Computed variants of a helical minibinder against an actinobacterial holo-[acyl-carrier-protein] synthase

The target was holo-[acyl-carrier-protein] synthase from Actinomycetes, and the sequence used may be one domain of it. This enzyme attaches the phosphopantetheine arm that acyl carrier proteins need in order to work. The binder was a 63-residue minibinder that met the target mainly through two helices. All structures and binding effects described here were model predictions, not measurements, and experiments could give different results.

Target sequence: MNASLLRVGVDMVNIRELANMLETSETTFLDSCWTEAEQTYCAGSVPRLAARWAAKEAAMKALGHGLGEVDPLDIEVQAVEGEAPTLHLRASAAAYAAEAEINSLALSLTHETDFALAFVVALGAGAISESPAQTAVRLAVTDGFPTREPGSTTTPLVTP
Starting binder sequence: SYEMYEILKYLFEKSQEKLREMLENGASDEEFAKAIKFYRWVKEEIKKNGLEELLELDLEFDI

This is the structural model for those sequences.
Amino acid sequence: MNASLLRVGVDMVNIRELANMLETSETTFLDSCWTEAEQTYCAGSVPRLAARWAAKEAAMKALGHGLGEVDPLDIEVQAVEGEAPTLHLRASAAAYAAEAEINSLALSLTHETDFALAFVVALGAGAISESPAQTAVRLAVTDGFPTREPGSTTTPLVTP
Amino acid sequence: SYEMYEILKYLFEKSQEKLREMLENGASDEEFAKAIKFYRWVKEEIKKNGLEELLELDLEFDI
């Protein structure tokens, strides 16, 4: 296993406060922040919706990019019967994960009477703040420097 | 709460952006009414949570 970077995010959401907002917003708040699949799974359960919001916030913290940079609809909590929930990233969220060279995310959710909590662990090979120069150096080392010329003399350095 | 501040800030900015897009590109009367209703709802939630500083964002509609 080659895990050179670990990132974490944690978030906690007040269920009652979220419930009050959902009660008065018709569908616009819900539709702006939770995907159709999430709404179907949660089936109106505010604790479940709060856990998913906590998961989105925790994921954004792990990515290092918050609301406004990342659309909450681009982070989807997927539930499969009998399995732990997972995160699916798309569009802006997927782009930031790729920039950080994150290639897997783990999610844990829970909720109690008053609060929902989410914890996200992100695993990958790179750093969040890798500069373009650092990226270019890493790619050059990975691809093999001047050894990509078949049939050439095996001189890796050409600077006279 | 801290989560309420971030959520309401996001929703306020999105509601204004939506209205701006509709003014630029046009929209049906129903779409305008829904967007205005949501914008007003966000402002009321901001007030209810004591977060009136958010109402001082650069773009504000008088509606």
């Amino acid at each position: 296993m080659n895990a050179s970077l670990l990132r974490v995010g944690v978030d906690m959401v007040n269920i009652r406060e979220l419930a009050n907002m959902l009660e008065t917003s018709e569908t616009t708040f819900l539709d702006s922040c939770w995907t159709e699949a999430e709404q179907t799974y949660c089936a109106g359960s505010v604790p479940r919706l709060a856990a998913r919001w906590a998961a989105k916030e925790a994921a954004m913290k792990a990515l290092g990019h918050g609301l406004g940079e990342v659309d909450p609809l681009d982070i989807e909590v997927q539930a499969v019967e009998g399995e732990a929930p997972t995160l699916h990233l798309r569009a802006s969220a997927a782009a930031y994960a790729a920039e950080a060279e994150i290639n897997s995310l783990a999610l844990s959710l829970t909720h109690e009477t008053d609060f929902a909590l989410a914890f996200v662990v992100a695993l990958g090979a790179g750093a969040i703040s890798e500069s373009p120069a650092q990226t270019a150096v890493r790619l050059a080392v990975t691809d093999g420097f001047p050894t990509r010329e078949p049939g050439s003399t095996t001189t890796p350095l050409v600077t006279p | 709460s801290y989560e309420m501040y971030e959520i309401l800030k996001y929703l306020f900015e999105k509601s204004q952006e939506k209205l701006r897009e509709m003014l630029e590109n046009g929209a049906s009367d129903e779409e305008f009414a829904k967007a205005i209703k949501f914008y007003r709802w966000v402002k009321e939630e901001i007030k209810k949570n004591g977060l009136e500083e958010l109402l001082e964002l650069d773009l504000e509609f008088d509606i």

The site combined several kinds of surface. Target helices supplied E17, L18, N20, M21, T24, T27, T28, F29, S32, C33, W53, E57, K61 and P72. A strand supplied D11, V13 and its neighbors, and loops added S25, E26, W34, L67, G68 and D71. The site therefore offered greasy and aromatic patches around M21, F29 and W53, a polar stretch around T24, and acidic groups at D11, E17, E26 and E57. On the binder, helix 1 carried M4, I7, L8, Y10 and L11, and helix 2 carried K37, F38, W41 and E45. Each variant was built on the running best, which was replaced only when a variant was predicted to bind more tightly.

The first variant was W41Y. Binder W41, on helix 2, lay against target M21, T24, S25 and F29 and hydrogen-bonded to T24, through both its side chain and its backbone. Predicted binding was far weaker, and the starting design stayed the running best. The model gave Y41 no reliable placement. Tyrosine is aromatic too, but smaller, so it probably could not fill the space that tryptophan had covered.

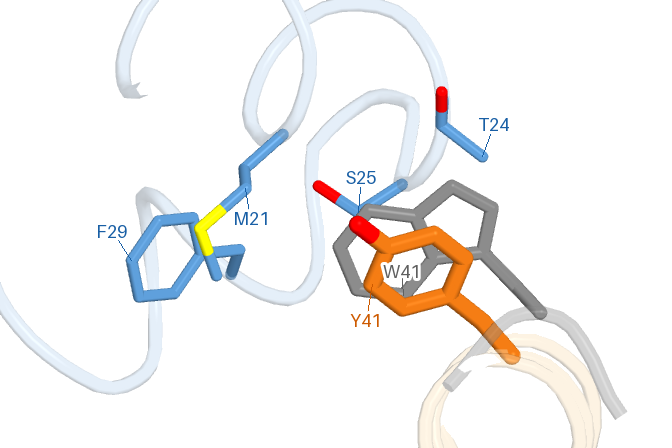
W41Y, with the old side chain in gray, the new one in orange and target residues M21, T24, S25 and F29 in blue. The close-ups each come from a single predicted structure, whose polar contacts are dashed; the discussion ignores those that don't recur across predictions.

The next variant joined two swaps, L11A/E45R. Binder L11, on helix 1, rested on target F29, and binder E45, on helix 2, hydrogen-bonded to target T24. The pair was predicted to bind far more weakly, so the running best was unchanged. Neither new residue was placed with confidence. Alanine offers less greasy surface to F29, and arginine reverses the charge beside T24. Either could have contributed, and this variant could not separate them.

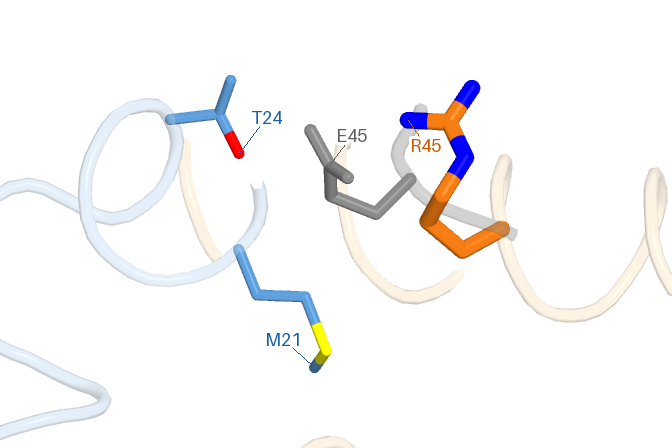
E45R, shown with target residues M21 and T24.

E45Q then changed the same helix 2 position alone, removing the charge of the glutamate that had hydrogen-bonded to target T24 while keeping nearly the same size. Predicted binding was about the same, and the running best was kept. Q45 made only marginal contact with target M21 and T24. The hydrogen bond from E45 therefore seemed to add little to the prediction by itself.

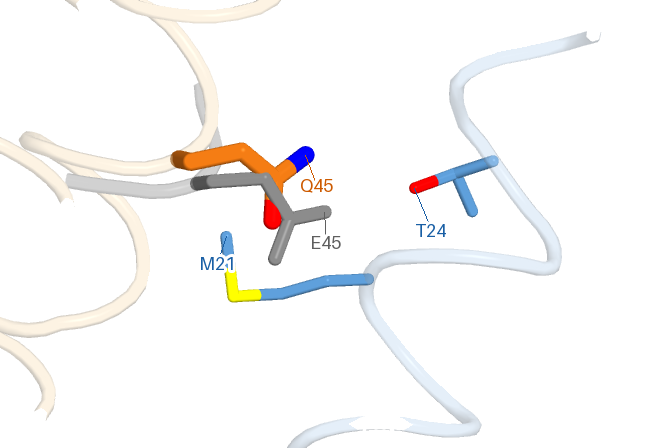
E45Q, shown with target residues M21 and T24.

Three helix 1 swaps came together in E3L/Y10R/L11F. Binder E3 touched target V13 and sat close to the like-charged D11, Y10 covered target L67, G68 and P72, and L11 rested on F29. This variant was predicted to bind far more weakly and was not carried forward. None of the three new side chains had a dependable position. One plausible factor was the exchange of an aromatic ring for a charged arginine over the largely nonpolar L67 and P72, but the swaps were not tested apart.

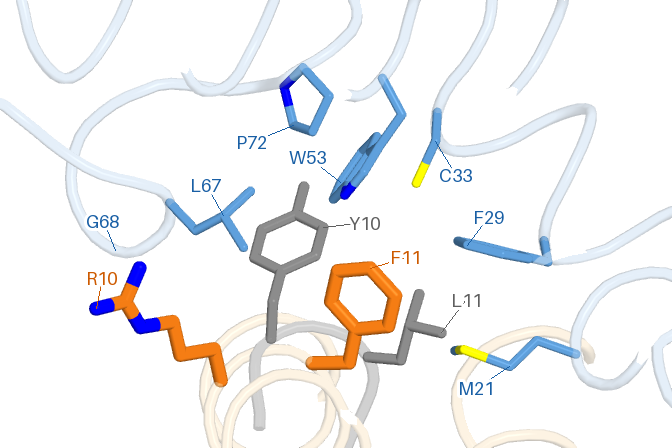
Y10R and L11F, shown with target residues M21, F29, C33, W53, L67, G68 and P72.

In Y10T, the tyrosine over target L67, G68 and P72 was replaced alone by a much smaller polar residue. Predicted binding was essentially unchanged, and the running best stood. T10 still touched L67 and hydrogen-bonded to its backbone. Elsewhere, binder K14 gained contact with target D71, F38 with S32 and W41 with T28, while K37 lost E26 and W41 lost its contact with T24 and its hydrogen bond to that residue's backbone. These gains and losses may have roughly balanced.

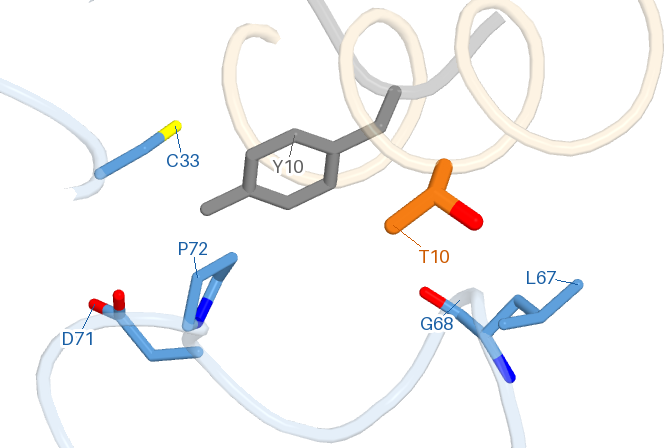
Y10T, shown with target residues C33, L67, G68, D71 and P72.

S1K/E45D altered both ends of the interface. Binder S1, in the loop before helix 1, hydrogen-bonded to target E17, and E45 hydrogen-bonded to target T24. The double variant was predicted to bind more weakly, so the running best remained in place. Neither new side chain was positioned with confidence. Aspartate keeps the negative charge of glutamate but is shorter, which may have limited its reach to T24. Lysine's part in the result was left open.

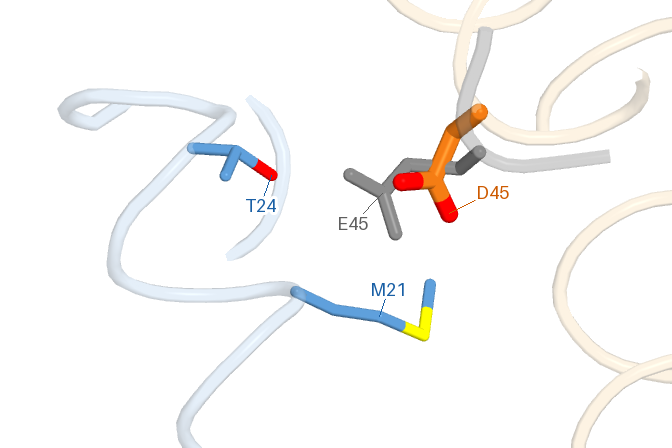
E45D, shown with target residues M21 and T24.

Y10K/L11F/K34Y placed a lysine over target L67, G68 and P72, a phenylalanine against target F29, and a tyrosine on helix 2 where K34 had only grazed target T27 and T28. Predicted binding was far weaker, and the running best did not change. The model settled on no clear placement for any of the three. As with Y10R, a charged residue facing L67 and P72 was a possible cause, though L11F was again present and could not be excluded.

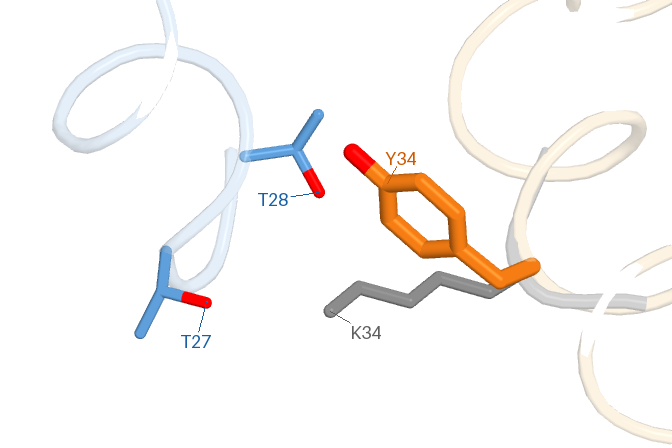
K34Y laid onto the earlier design's pose, with target residues T27 and T28.

E6A removed a helix 1 glutamate that had been only at the margin of target E57 and L67. The variant was predicted to bind about as well as the running best, which was retained. A6 kept a slight contact with L67 alone. Since E6 had made no firm contact, little was lost with its side chain.

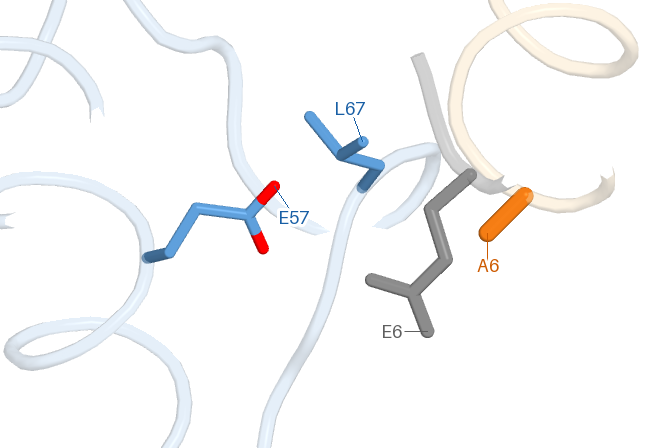
E6A, shown with target residues E57 and L67.

E6Q/L8F/F38R changed the same position along with two greasy ones. Binder L8, on helix 1, sat on target M21, and F38, on helix 2, lay against target T28 and F29. Predicted binding was weaker, and the running best was kept. No new residue was confidently placed. Putting a charged arginine where an aromatic ring had met F29 probably hurt, but the three swaps could not be ranked.

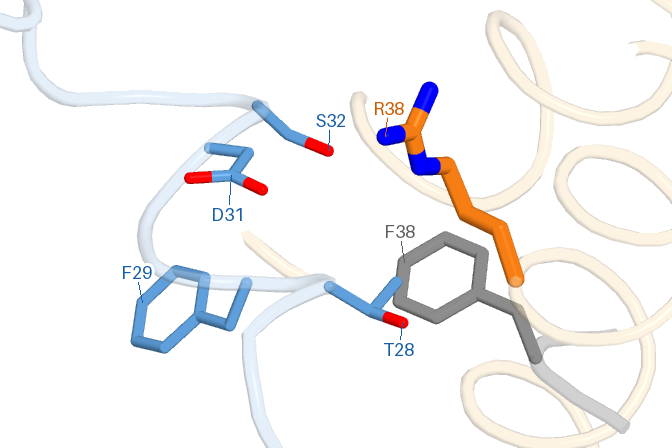
F38R, shown with target residues T28, F29, D31 and S32.

Y2D exchanged an aromatic residue for an acidic one near the start of helix 1, where Y2 had no steady contact with the target. Predicted binding was about the same, so the running best carried on. D2 had no steady contact either, which fits a position facing away from the interface.

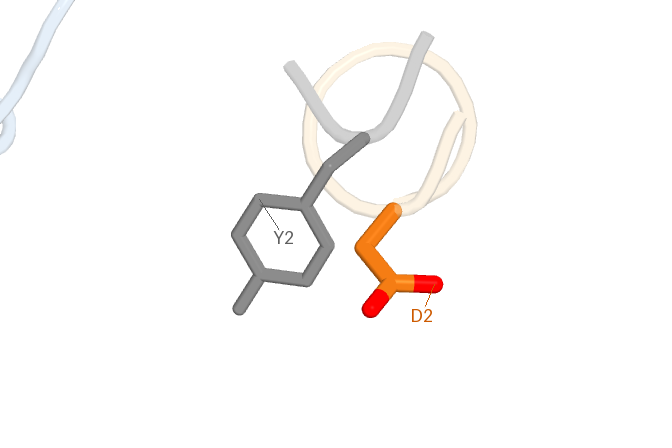
Y2D, with no target residue close enough to be drawn.

E6R returned to position 6 and reversed its charge, where glutamate had been only marginally near target E57 and L67. This variant was predicted to bind more tightly and became the running best. R6 formed a salt bridge with target E57, while binder K37 lost its contact with target E26. The likely reason was charge: a basic side chain suited acidic E57, whereas glutamate did not.

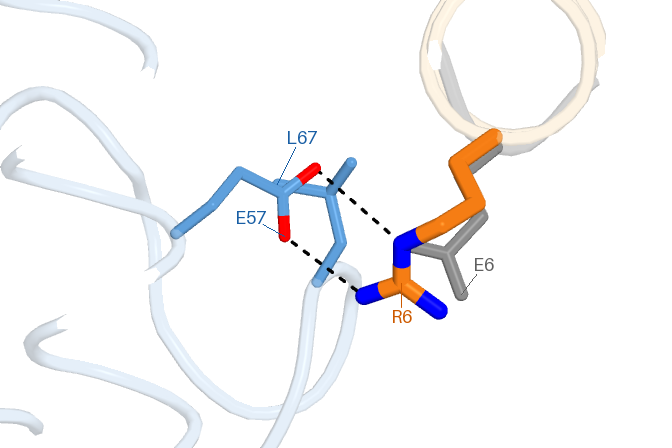
E6R, shown with target residues E57 and L67.

E3S was built on that design. Binder E3 touched target V13, W53 and E57 and hydrogen-bonded to W53, but it also lay near the like-charged D11 and E57. Predicted binding was stronger again, and the variant became the running best. S3 hydrogen-bonded to the backbone of target M12, R6 made closer contact with E57, and E45 reached M21. Relief of repulsion between acidic groups was the probable gain.

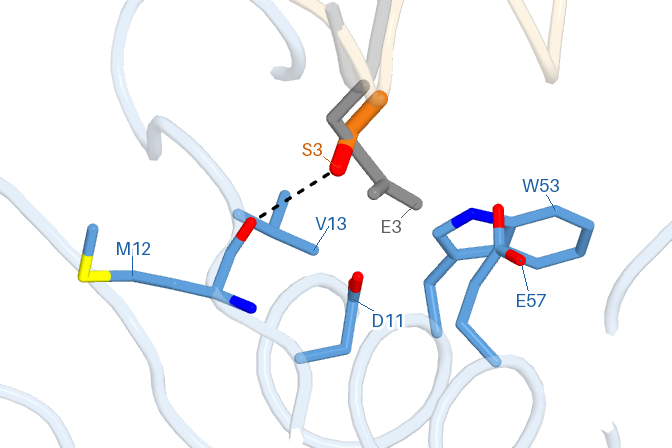
E3S, shown with target residues D11, M12, V13, W53 and E57.

S1Q/I7W changed the loop serine, which hydrogen-bonded to target E17 through both side chain and backbone, and a helix 1 isoleucine set against target F29 and W53. The pair was predicted to bind more weakly, and the running best was kept. W7 actually touched more of the target, namely V13, E17, L18, M21, F29 and W53. However, Q1 only grazed E17, R6 lost a salt bridge with D11, and E45 lost M21. The bulk of tryptophan may have disturbed its neighbors, though Q1 could also have played a part.

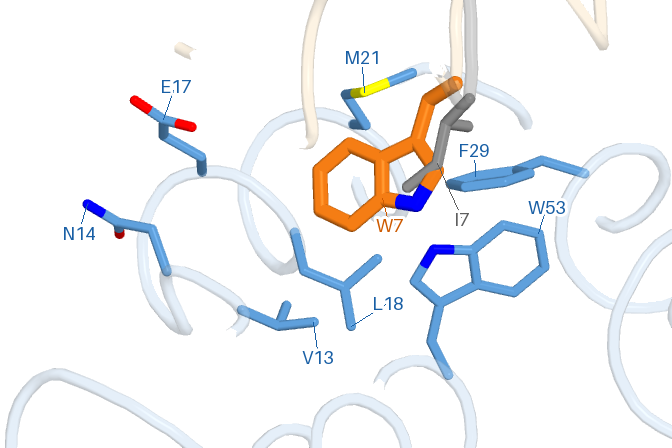
I7W, shown with target residues V13, N14, E17, L18, M21, F29 and W53.

R6K/W41Q exchanged one basic residue for another and an aromatic residue for a polar one. Binder R6 held salt bridges with target D11 and E57 despite the nearby like charge of K61, and W41 covered target M21, T24, S25 and F29 and hydrogen-bonded to T24. Predicted binding was far weaker, so the running best was unchanged. Neither new side chain was placed reliably. Losing the large aromatic surface at position 41 was the more likely cause, in line with W41Y, but R6K was not tested alone.

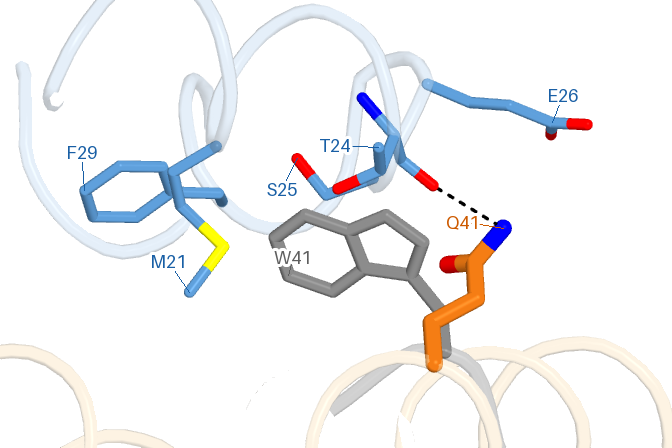
W41Q, shown with target residues M21, T24, S25, E26 and F29.

S3W/N49M put a large aromatic residue where S3 had hydrogen-bonded to the backbone of target M12, and a greasy one on helix 2 where N49 had no steady contact. The variant was predicted to bind more tightly and became the running best. W3 spread over target V13, E17, L18, M21 and W53 and hydrogen-bonded to E17. M49 had no steady contact, binder I7 gained C33, and L8 lost M21. The added aromatic surface of W3 was a reasonable explanation, although the swaps were not separated.

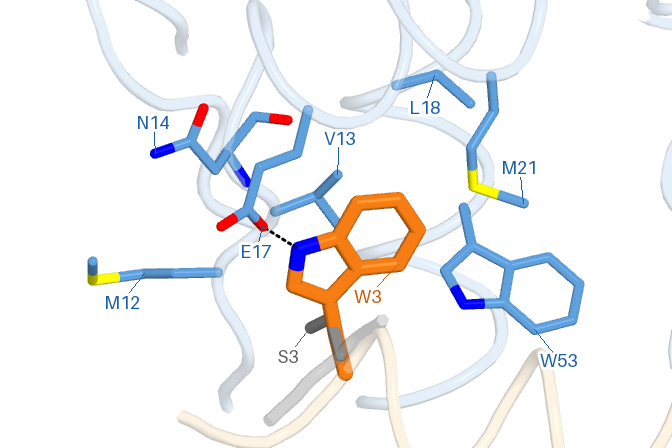
S3W, shown with target residues M12, V13, N14, E17, L18, M21 and W53.

W3S/I7M/K14L took away that tryptophan, with its contacts to target V13, E17, L18, M21 and W53, and restored serine. It also replaced I7, which touched target F29, C33 and W53, and K14, which was only marginally near S32. Predicted binding was stronger, and this variant became the running best. S3 hydrogen-bonded to target D11 and W53, and M7 touched M21, F29, W34 and W53. L14 stayed marginal to S32. S1 regained a backbone hydrogen bond to E17, M4 reached L18 and L8 returned to M21, while Y10 lost G68. The flexible, greasy methionine may have suited this mixed patch, but the gain belonged to the three swaps together.

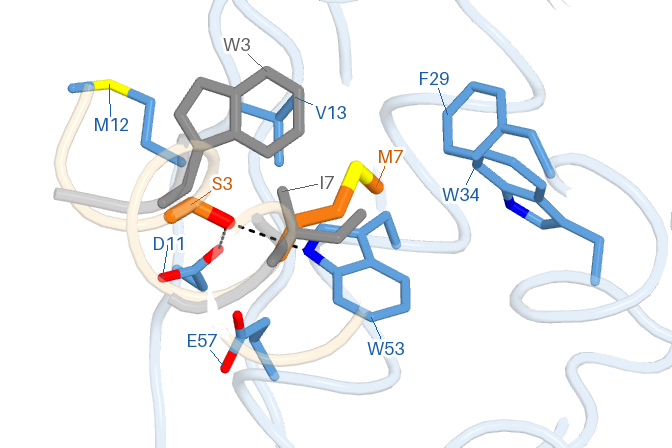
W3S and I7M, shown with target residues D11, M12, V13, F29, W34, W53 and E57.

That last variant was the best design overall, and its predicted binding was far stronger than that of the starting design. It differed from the start by E3S, E6R, I7M, K14L and N49M. In its final pose, M49 also touched target E17 and M21.

Final binder sequence: SYSMYRMLKYLFELSQEKLREMLENGASDEEFAKAIKFYRWVKEEIKKMGLEELLELDLEFDI

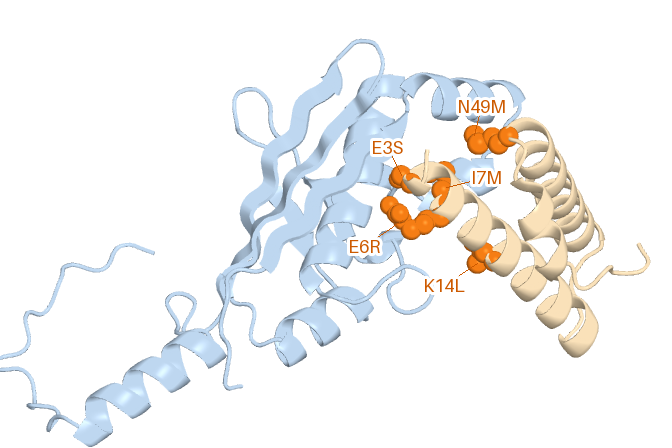
The whole final complex, with the target in pale blue, the binder in pale orange and the side chains that differ from the start as orange spheres.

Taken together, the predictions favored a binder that matched each part of this site with a different chemistry. At position 41, facing target M21, T24, S25 and F29, they favored tryptophan: tyrosine alone was far weaker, and glutamine came in a far weaker pair. At position 6, near target D11 and E57, they favored arginine. Alanine merely matched the original glutamate, and lysine was never judged alone. At position 3, beside the same acidic groups, serine improved on glutamate. Tryptophan also appeared in a stronger variant, so the position tolerated either a small polar or a large aromatic residue, and an acidic one was best avoided.

Greasy side chains suited the patch around target M21, F29 and W53. Methionine at position 7 was part of the best design, while tryptophan there appeared in a weaker pair. Leucine at 8 and 11 and phenylalanine at 38 were safest left alone, since their replacements occurred only in weaker combinations, though none was isolated. At position 10, threonine served about as well as tyrosine, but arginine and lysine appeared only in far weaker groups, so charge there looked risky. Position 45 accepted glutamate or glutamine, with aspartate and arginine doubtful. Serine at position 1 kept its link to target E17, and both of its replacements came in weaker pairs. Position 2, which had no steady contact, had little effect.